# Fitting a helical minibinder to a DUF4254 protein

A protein surface that mixes oily side chains with charged ones poses a chemical problem: a partner must cover the nonpolar groups without stranding the charges away from water. The helical site studied here, on a DUF4254 domain-containing protein from a Euryarchaeota archaeon, was such a surface.

Target sequence: MFPDPSISAAISATRLLFTAYNGYQKGKLIDSDESLRTEVQGRIDRLRIQIDMLYTKAHRNKQRNLRSSLQDIIEICDQFTSDARFGLSHSTNSKHAAAAKMNKKSLKVLIEHDFNTLDKLEICKNHIENLTNLIETDSEESDLNTISREIRKILVKSKEYFSQRKLIMYGYLDTQ

Starting minibinder, 63 residues: MKELEKIKLTKEQKKEFIKIIKEFRKNKEIGNKLLEKYYEKNSKTLGEKDIKKLTLILLREAF

In silico complex, binder last:
Amino acid sequence: MFPDPSISAAISATRLLFTAYNGYQKGKLIDSDESLRTEVQGRIDRLRIQIDMLYTKAHRNKQRNLRSSLQDIIEICDQFTSDARFGLSHSTNSKHAAAAKMNKKSLKVLIEHDFNTLDKLEICKNHIENLTNLIETDSEESDLNTISREIRKILVKSKEYFSQRKLIMYGYLDTQ
Amino acid sequence: MKELEKIKLTKEQKKEFIKIIKEFRKNKEIGNKLLEKYYEKNSKTLGEKDIKKLTLILLREAF
Repeated sequence: MFPDPSISAAISATRLLFTAYNGYQKGKLIDSDESLRTEVQGRIDRLRIQIDMLYTKAHRNKQRNLRSSLQDIIEICDQFTSDARFGLSHSTNSKHAAAAKMNKKSLKVLIEHDFNTLDKLEICKNHIENLTNLIETDSEESDLNTISREIRKILVKSKEYFSQRKLIMYGYLDTQ
Repeated sequence: MKELEKIKLTKEQKKEFIKIIKEFRKNKEIGNKLLEKYYEKNSKTLGEKDIKKLTLILLREAF
């Protein structure tokens, strides 16, 4: 029996967040921020590789609507990766960020946003695996288009949650 | 744990989830395994929204 995607996503995110957040509490905010951003970047890179392969197959099969949708997803991956590169170590307005500690209230807000980011990325991964299987079994193009639109929608949501984490962290530092 | 009261759980499901929070505070790896089994055991009564709400409660409570 295959794992339920929502359960898999929740457990994967929880494992990662507990591993990363030890540093946030111990005054290693820049290191922990970089670690999380690197993990997000790695997940997006792996998704992009899979989408590139599906794009090539859609091109060969002359599936224009699917190919266009996969191109949109590739562009979102590239924007998301660019967002993931910039964190606290690249801020010119942040003073003392290297020694800063997040208090429990701010950490809980950041945890919620990071959880949502990671949850959505894992769901995207599962949907991309499903799309791969549907393509390999010659499923109806309408089914392929439906899944690709869902992948795009979820990926945009993940990117939106991720973009808010910088604001949460900068807002905390500004109030000190 | 006021947020936990807003989720429709049986008394037994609540007691088990609170126990899992306590195990998470002791050992994150064991806690993760127990959480996964809890969600699998209750998958017919817990939808996607419930799982996300419970996981966020766990994350907030276990730090």

Nothing was measured in the laboratory; all structures and effects on binding were computed predictions.

Binder helix 3 lay against target I7, I11 and R15, while helix 4 crossed target L17, F18, I111 and F115 and met the charges of target K108, E112 and D119. Each step mutated the parent, meaning the best design so far, and was judged against it. All mutations were in the binder.

1. R60K exchanged one positive side chain for another in helix 4, where the arginine lay against target K108 and formed a salt bridge with target E112. Carrying R60K, the binder was predicted to attach about as firmly as the parent, which was retained. Lysine kept both interactions, suggesting that either cation could serve here.

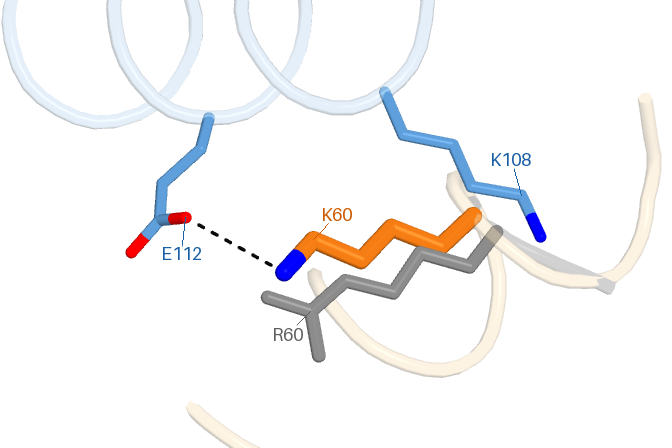
R60K beside target K108 and E112, with the old side chain gray, the new one orange and target residues blue. The close-ups each come from a single predicted structure, whose polar contacts are dashed; only those that persist from model to model count as bonds in the text.

2. N32G removed the helix 3 side chain that rested on target R15. If tested, this variant would be expected to fall behind the parent, and it was dropped. Glycine only grazed target I11 and R15. Lost packing was a likely cause, perhaps compounded by glycine's tendency to loosen helices.

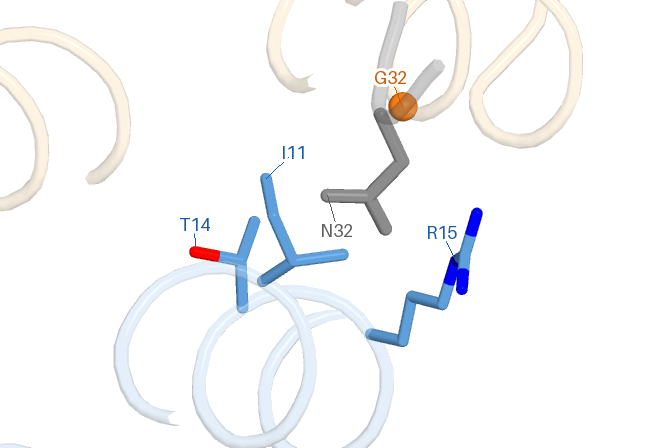
N32G with target I11, T14 and R15.

3. F24H put a smaller, more polar ring in helix 2, where phenylalanine touched target T14 and F18. The mutation was predicted to preserve affinity, and the parent stayed. Histidine held target F18 but lost T14, while binder K52 settled against target D119 and away from the like charge of target K120. These small shifts may have balanced out.

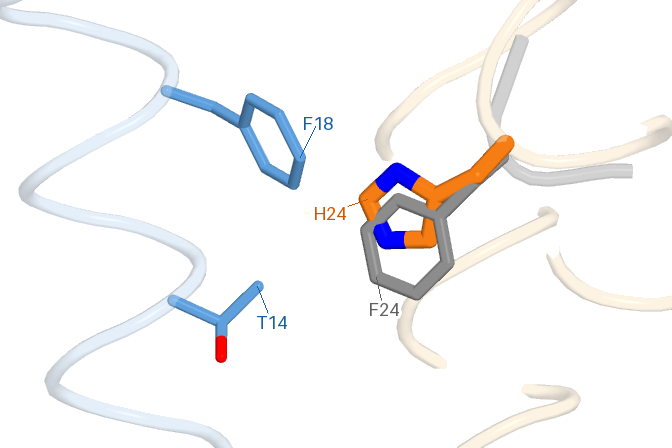
F24H with target T14 and F18.

4. N32W, E36L and Y39M remodelled helix 3, where N32 had touched target R15, E36 target I11, and Y39 target I7 and I11. The binder was predicted to hold less firmly, so the set was discarded. W32 spread over target I11, T14 and R15, and both L36 and M39 reached target F2. However, M39 gave up the tyrosine's contacts, and binder F24, L35 and R60 each lost packing. The new side chains may have displaced the existing fit, though none could be blamed individually.

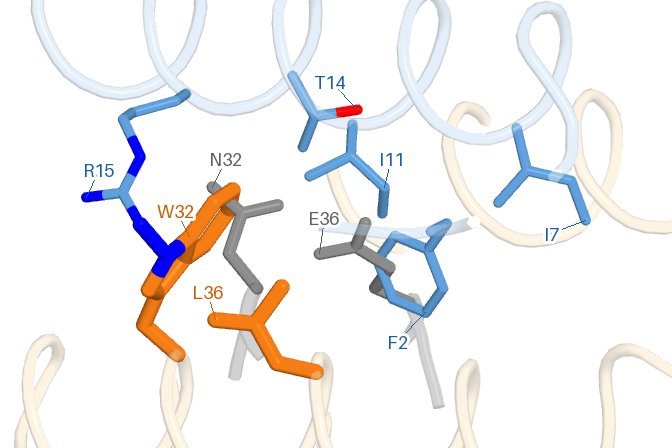
N32W and E36L with target F2, I7, I11, T14 and R15.

5. L35F, K52E and L59F enlarged two leucines and reversed a charge. L35 had rested on target I11, K52 had paired with target D119, and L59 had sat among target T14, L17, F18, I111 and F115. The variant was expected to finish far behind the parent and was rejected. It could not be placed reliably on the target, so its contacts were unknown. Crowding by the rings and repulsion from target D119 were both plausible.

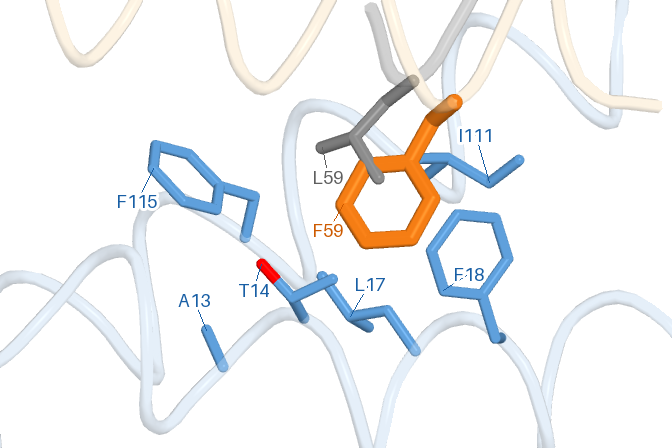
L59F with target T14, L17, F18, I111 and F115.

6. N32I replaced the polar amide lying against target R15 with a branched hydrocarbon. It was predicted to enhance affinity, and this design became the parent. Isoleucine touched the same residue, so no new partner explained the gain. Arginine has a nonpolar stem beneath its charged tip, and a medium-sized hydrophobic group may have suited it, offering more surface than glycine without the bulk of tryptophan.

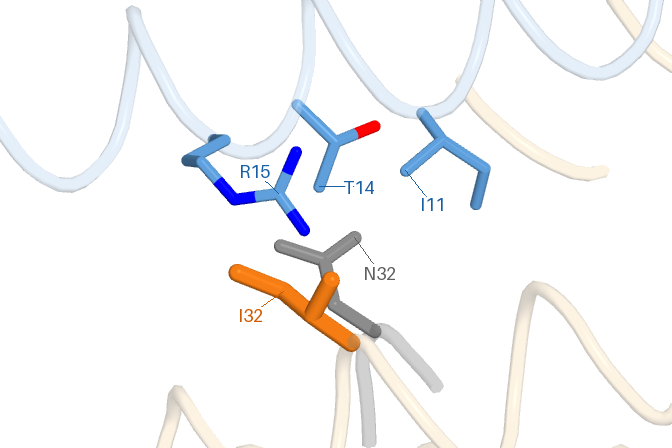
N32I with target I11, T14 and R15.

7. I30V shortened a helix 3 residue that had no lasting contact with the target. The modelled binder attached with about equal firmness, and I30 was kept. Valine also stayed clear of the target, so the missing carbon probably mattered little to the interface.

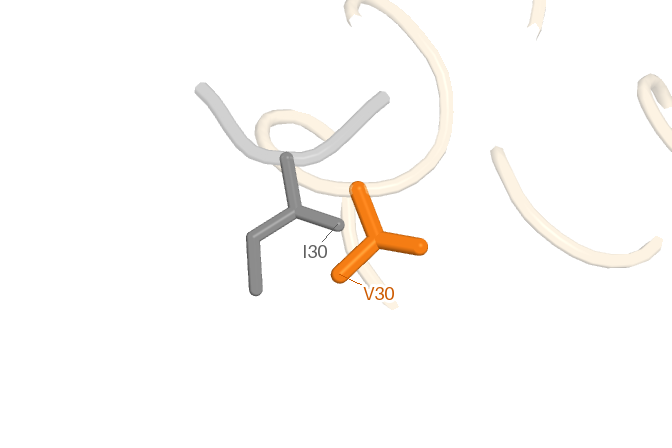
I30V, with no target residue near enough to be drawn.

8. E36Q removed the charge from the helix 3 glutamate resting on target I11, while keeping its shape. In a test, it would be expected to come out level with the parent, which stayed. Glutamine still touched target I11, and binder I51 gained contact with target I7. The negative charge itself appeared dispensable.

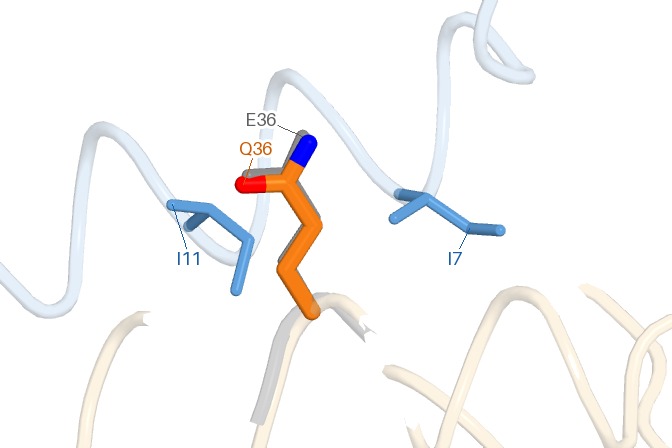
E36Q with target I7 and I11.

9. L59A cut back the helix 4 leucine surrounded by target T14, L17, F18, I111 and F115. Predicted affinity fell sharply, and the mutation was rejected. Alanine managed only a glancing contact with target I111. Because it was the sole change, this step isolated the value of L59, which probably filled a hydrophobic hollow that a methyl group left largely empty.

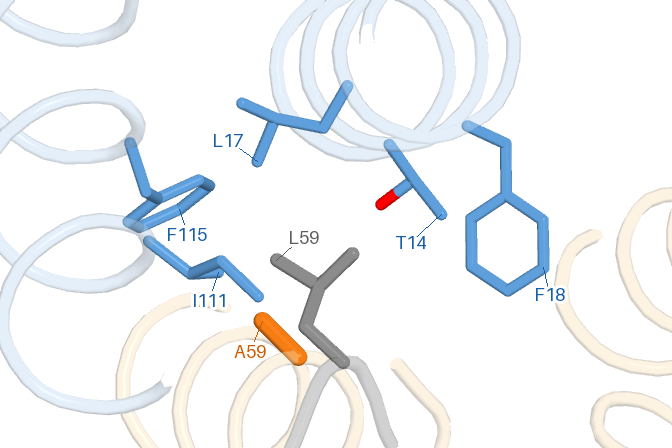
L59A with target T14, L17, F18, I111 and F115.

10. Y39L replaced a helix 3 aromatic ring that, in this parent, leaned on target I7. The binder was predicted to hold about as firmly as before, and Y39 remained. Leucine kept that contact, and binder E40 and I51 also closed on target I7. Meanwhile, binder L59 lost target F18 and F115, and binder A62 lost target F18. Gains at one end of the site may have offset losses at the other.

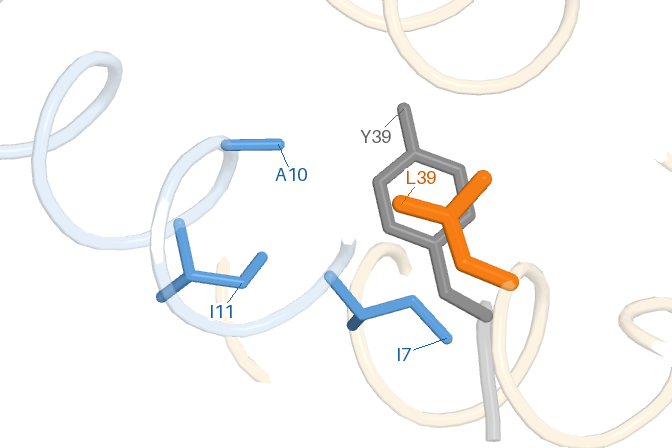
Y39L with target I7, A10 and I11.

11. E40L, I51H and L59E came together. E40 had only brushed target I7, and I51 target S6, I7 and A10, whereas L59 occupied the hydrophobic patch around target L17 and I111. The prediction put this variant far behind the parent, and it was dropped. No dependable bound arrangement emerged. Burying a carboxylate among nonpolar groups is costly, which made L59E the leading suspect, although the other mutations could have contributed.

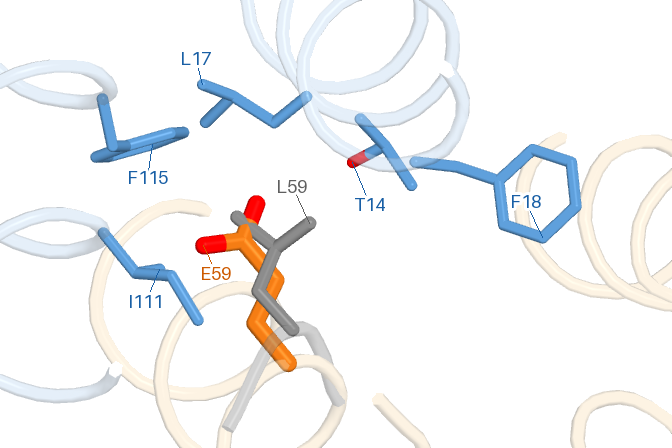
L59E with target T14, L17, F18, I111 and F115.

12. E36I placed a branched hydrophobic residue where glutamate touched target I11. It was predicted to reduce affinity and was not kept. Isoleucine still met target I11, while binder L59 lost target F18, a loss that had been tolerated in step 10. The contacts therefore gave no clear explanation. Since glutamine was accepted, this position may have preferred a flexible side chain with a polar tip.

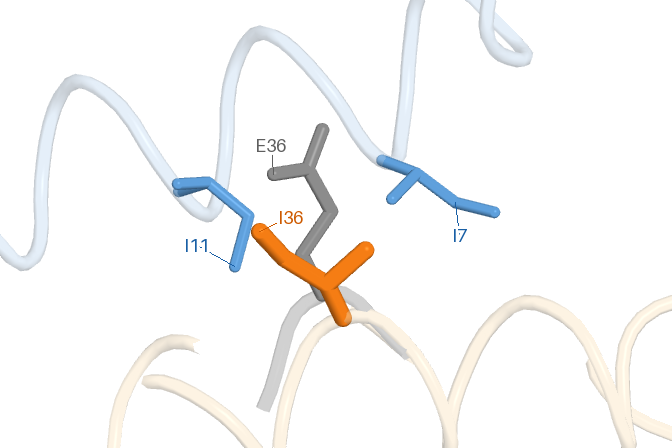
E36I with target I7 and I11.

13. L35H introduced a polar ring in place of the helix 3 leucine lying on target I11. With it, the binder was predicted to attach less firmly, so L35 stayed. Histidine reached the same target residue, but proximity does not guarantee a chemical match. Its ring nitrogens probably gave up water without finding hydrogen-bond partners on the isoleucine side chain.

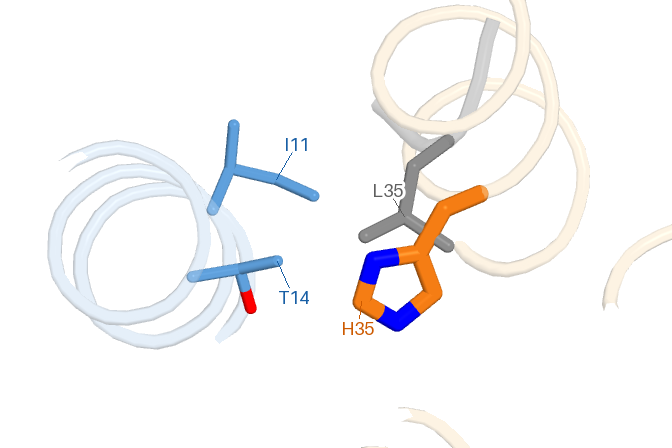
L35H with target I11 and T14.

14. T55S, L56F and R60E altered helix 4. T55 had touched target A10 and F115, L56 target E112 and F115, and R60 target K108 and E112. If tested, the combination would be expected to trail the parent, and it was set aside. S55 lost target A10, F56 traded target F115 for I111, and E60 formed a salt bridge with target K108 instead of E112. The new ion pair apparently did not make up for the other changes, whose separate costs were unresolved.

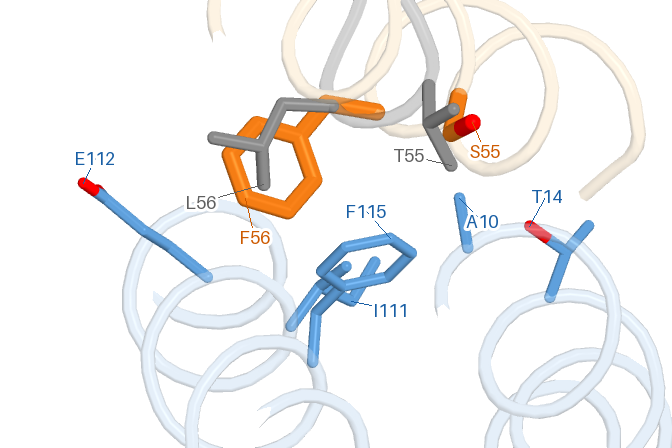
L56F and T55S with target A10, T14, I111, E112 and F115.

15. N27D, A62M and F63V changed a loop and the binder's C-terminal end. N27 had no persistent target contact, A62 touched target F18, and F63 lay on target F18, Y21 and I111. Together they were predicted to enhance affinity, and all three passed into the new parent. D27 stayed off the interface, M62 met target F18, and V63 kept target Y21 while shifting to L107 and K108; binder L59 lost target F18. Methionine may have taken over covering that ring while the smaller valine found a snugger seat, but no single mutation could be credited.

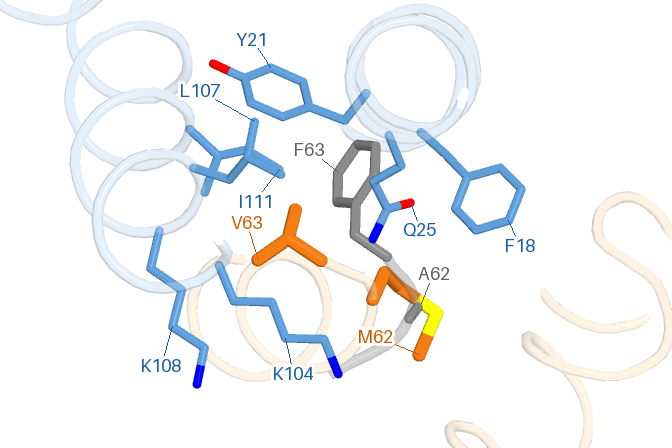
F63V and A62M with target F18, Y21, L107, K108 and I111.

16. E36K, M62A and V63L reversed the charge beside target I11, shortened the residue on target F18, and enlarged the one against target Y21, L107 and K108. The modelled binder held less firmly, and the parent stood. K36 and A62 kept their positions' partners, but L63 moved to target F18, Y21 and I111, much like the earlier phenylalanine. Binder L59 regained target F18, and binder R60 lost its packing against target K108. Undoing the terminal arrangement was a plausible cause, though the charge reversal could not be excluded.

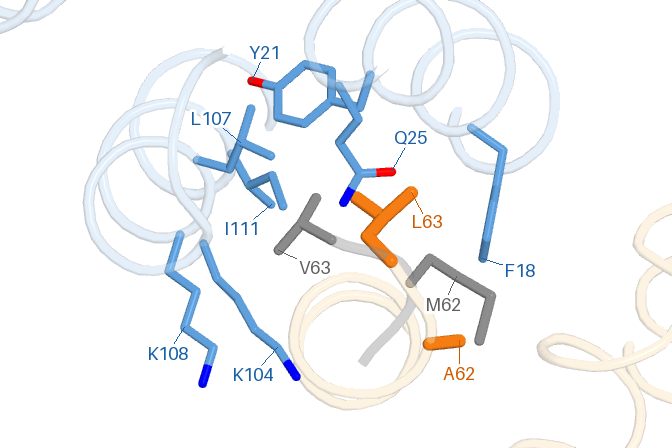
V63L and M62A with target F18, Y21, L107, K108 and I111.

17. E48D, L59E and R60K all fell in helix 4. E48 had touched target S6, and L59 target T14, L17, I111 and F115. R60 had paired with target E112 and hydrogen-bonded to the backbone of target K108. The variant was expected to land far behind the parent and was rejected. D48 hydrogen-bonded to target S6, and K60 kept the salt bridge without the backbone bond. E59 lost target I111 and F115, and binder V63 slipped off target Y21. Since R60K had been tolerated earlier, the charge at position 59 was again the likeliest cause.

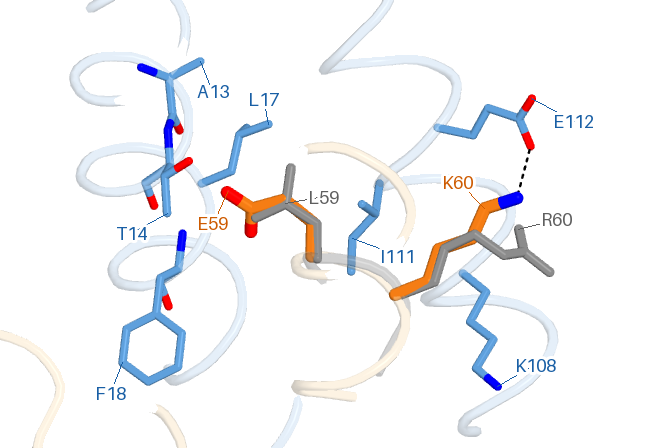
L59E and R60K with target T14, L17, K108, I111 and E112.

18. V63Y put a large aromatic residue at the binder's terminus, where valine nestled against target Y21, L107 and K108. It was predicted to reduce affinity greatly, and V63 was retained. Tyrosine kept all those partners and added target Q25 and I111, so the contacts alone did not explain the drop. The ring may have imposed strain or an unfavorable burial of its hydroxyl group.

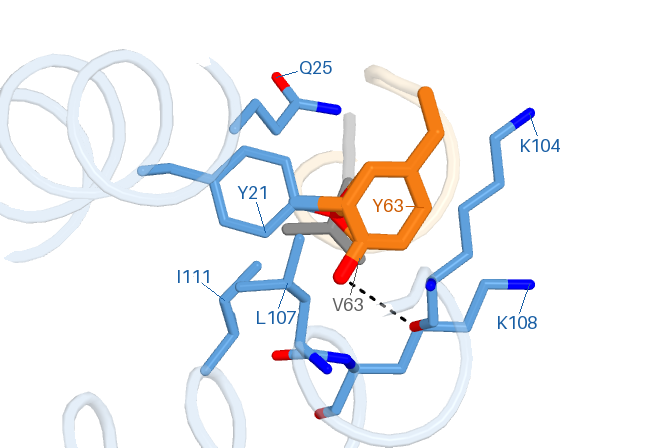
V63Y with target Y21, Q25, L107, K108 and I111.

The best design overall was the one from step 15, carrying N27D, N32I, A62M and F63V. It was predicted to bind far better than the starting design, and its interface was modelled with confidence.

Final sequence: MKELEKIKLTKEQKKEFIKIIKEFRKDKEIGIKLLEKYYEKNSKTLGEKDIKKLTLILLREMV

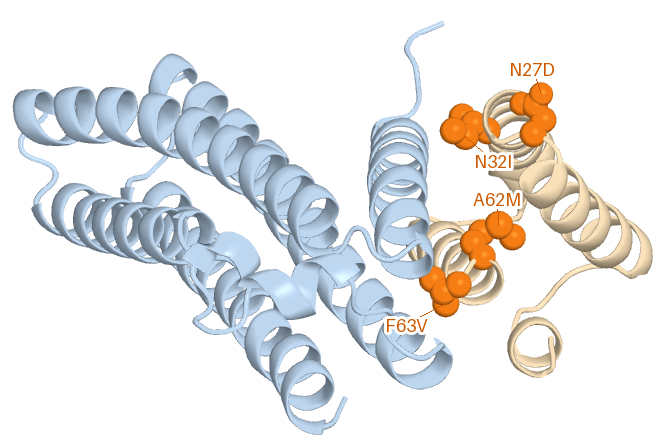
The final complex, with the target pale blue, the binder pale orange and the side chains changed from the start as orange spheres.

For this target, the predictions favored a closely fitted hydrophobic center, with leucine at binder position 59 against target T14, L17, I111 and F115. They also favored leucine at 35 on target I11 and isoleucine at 32 along target R15. At the terminus, the preferred combination placed methionine at 62 on target F18 and a compact valine at 63 against target Y21, L107 and K108. Binder T55 and L56 helped cover target F115, though neither was varied alone.

Around that center, the favored design paired binder K52 with target D119, binder R60 with target E112, and binder E29 with target R15. The predictions accepted lysine at 60, glutamine at 36, histidine at 24 and leucine at 39. They argued against alanine at 59, glycine at 32, histidine at 35, isoleucine at 36 and tyrosine at 63, and, on the evidence of combined mutations only, against a negative charge or an aromatic ring at 59. Matching each side chain's size and polarity to its patch of the target counted for more than reaching additional residues.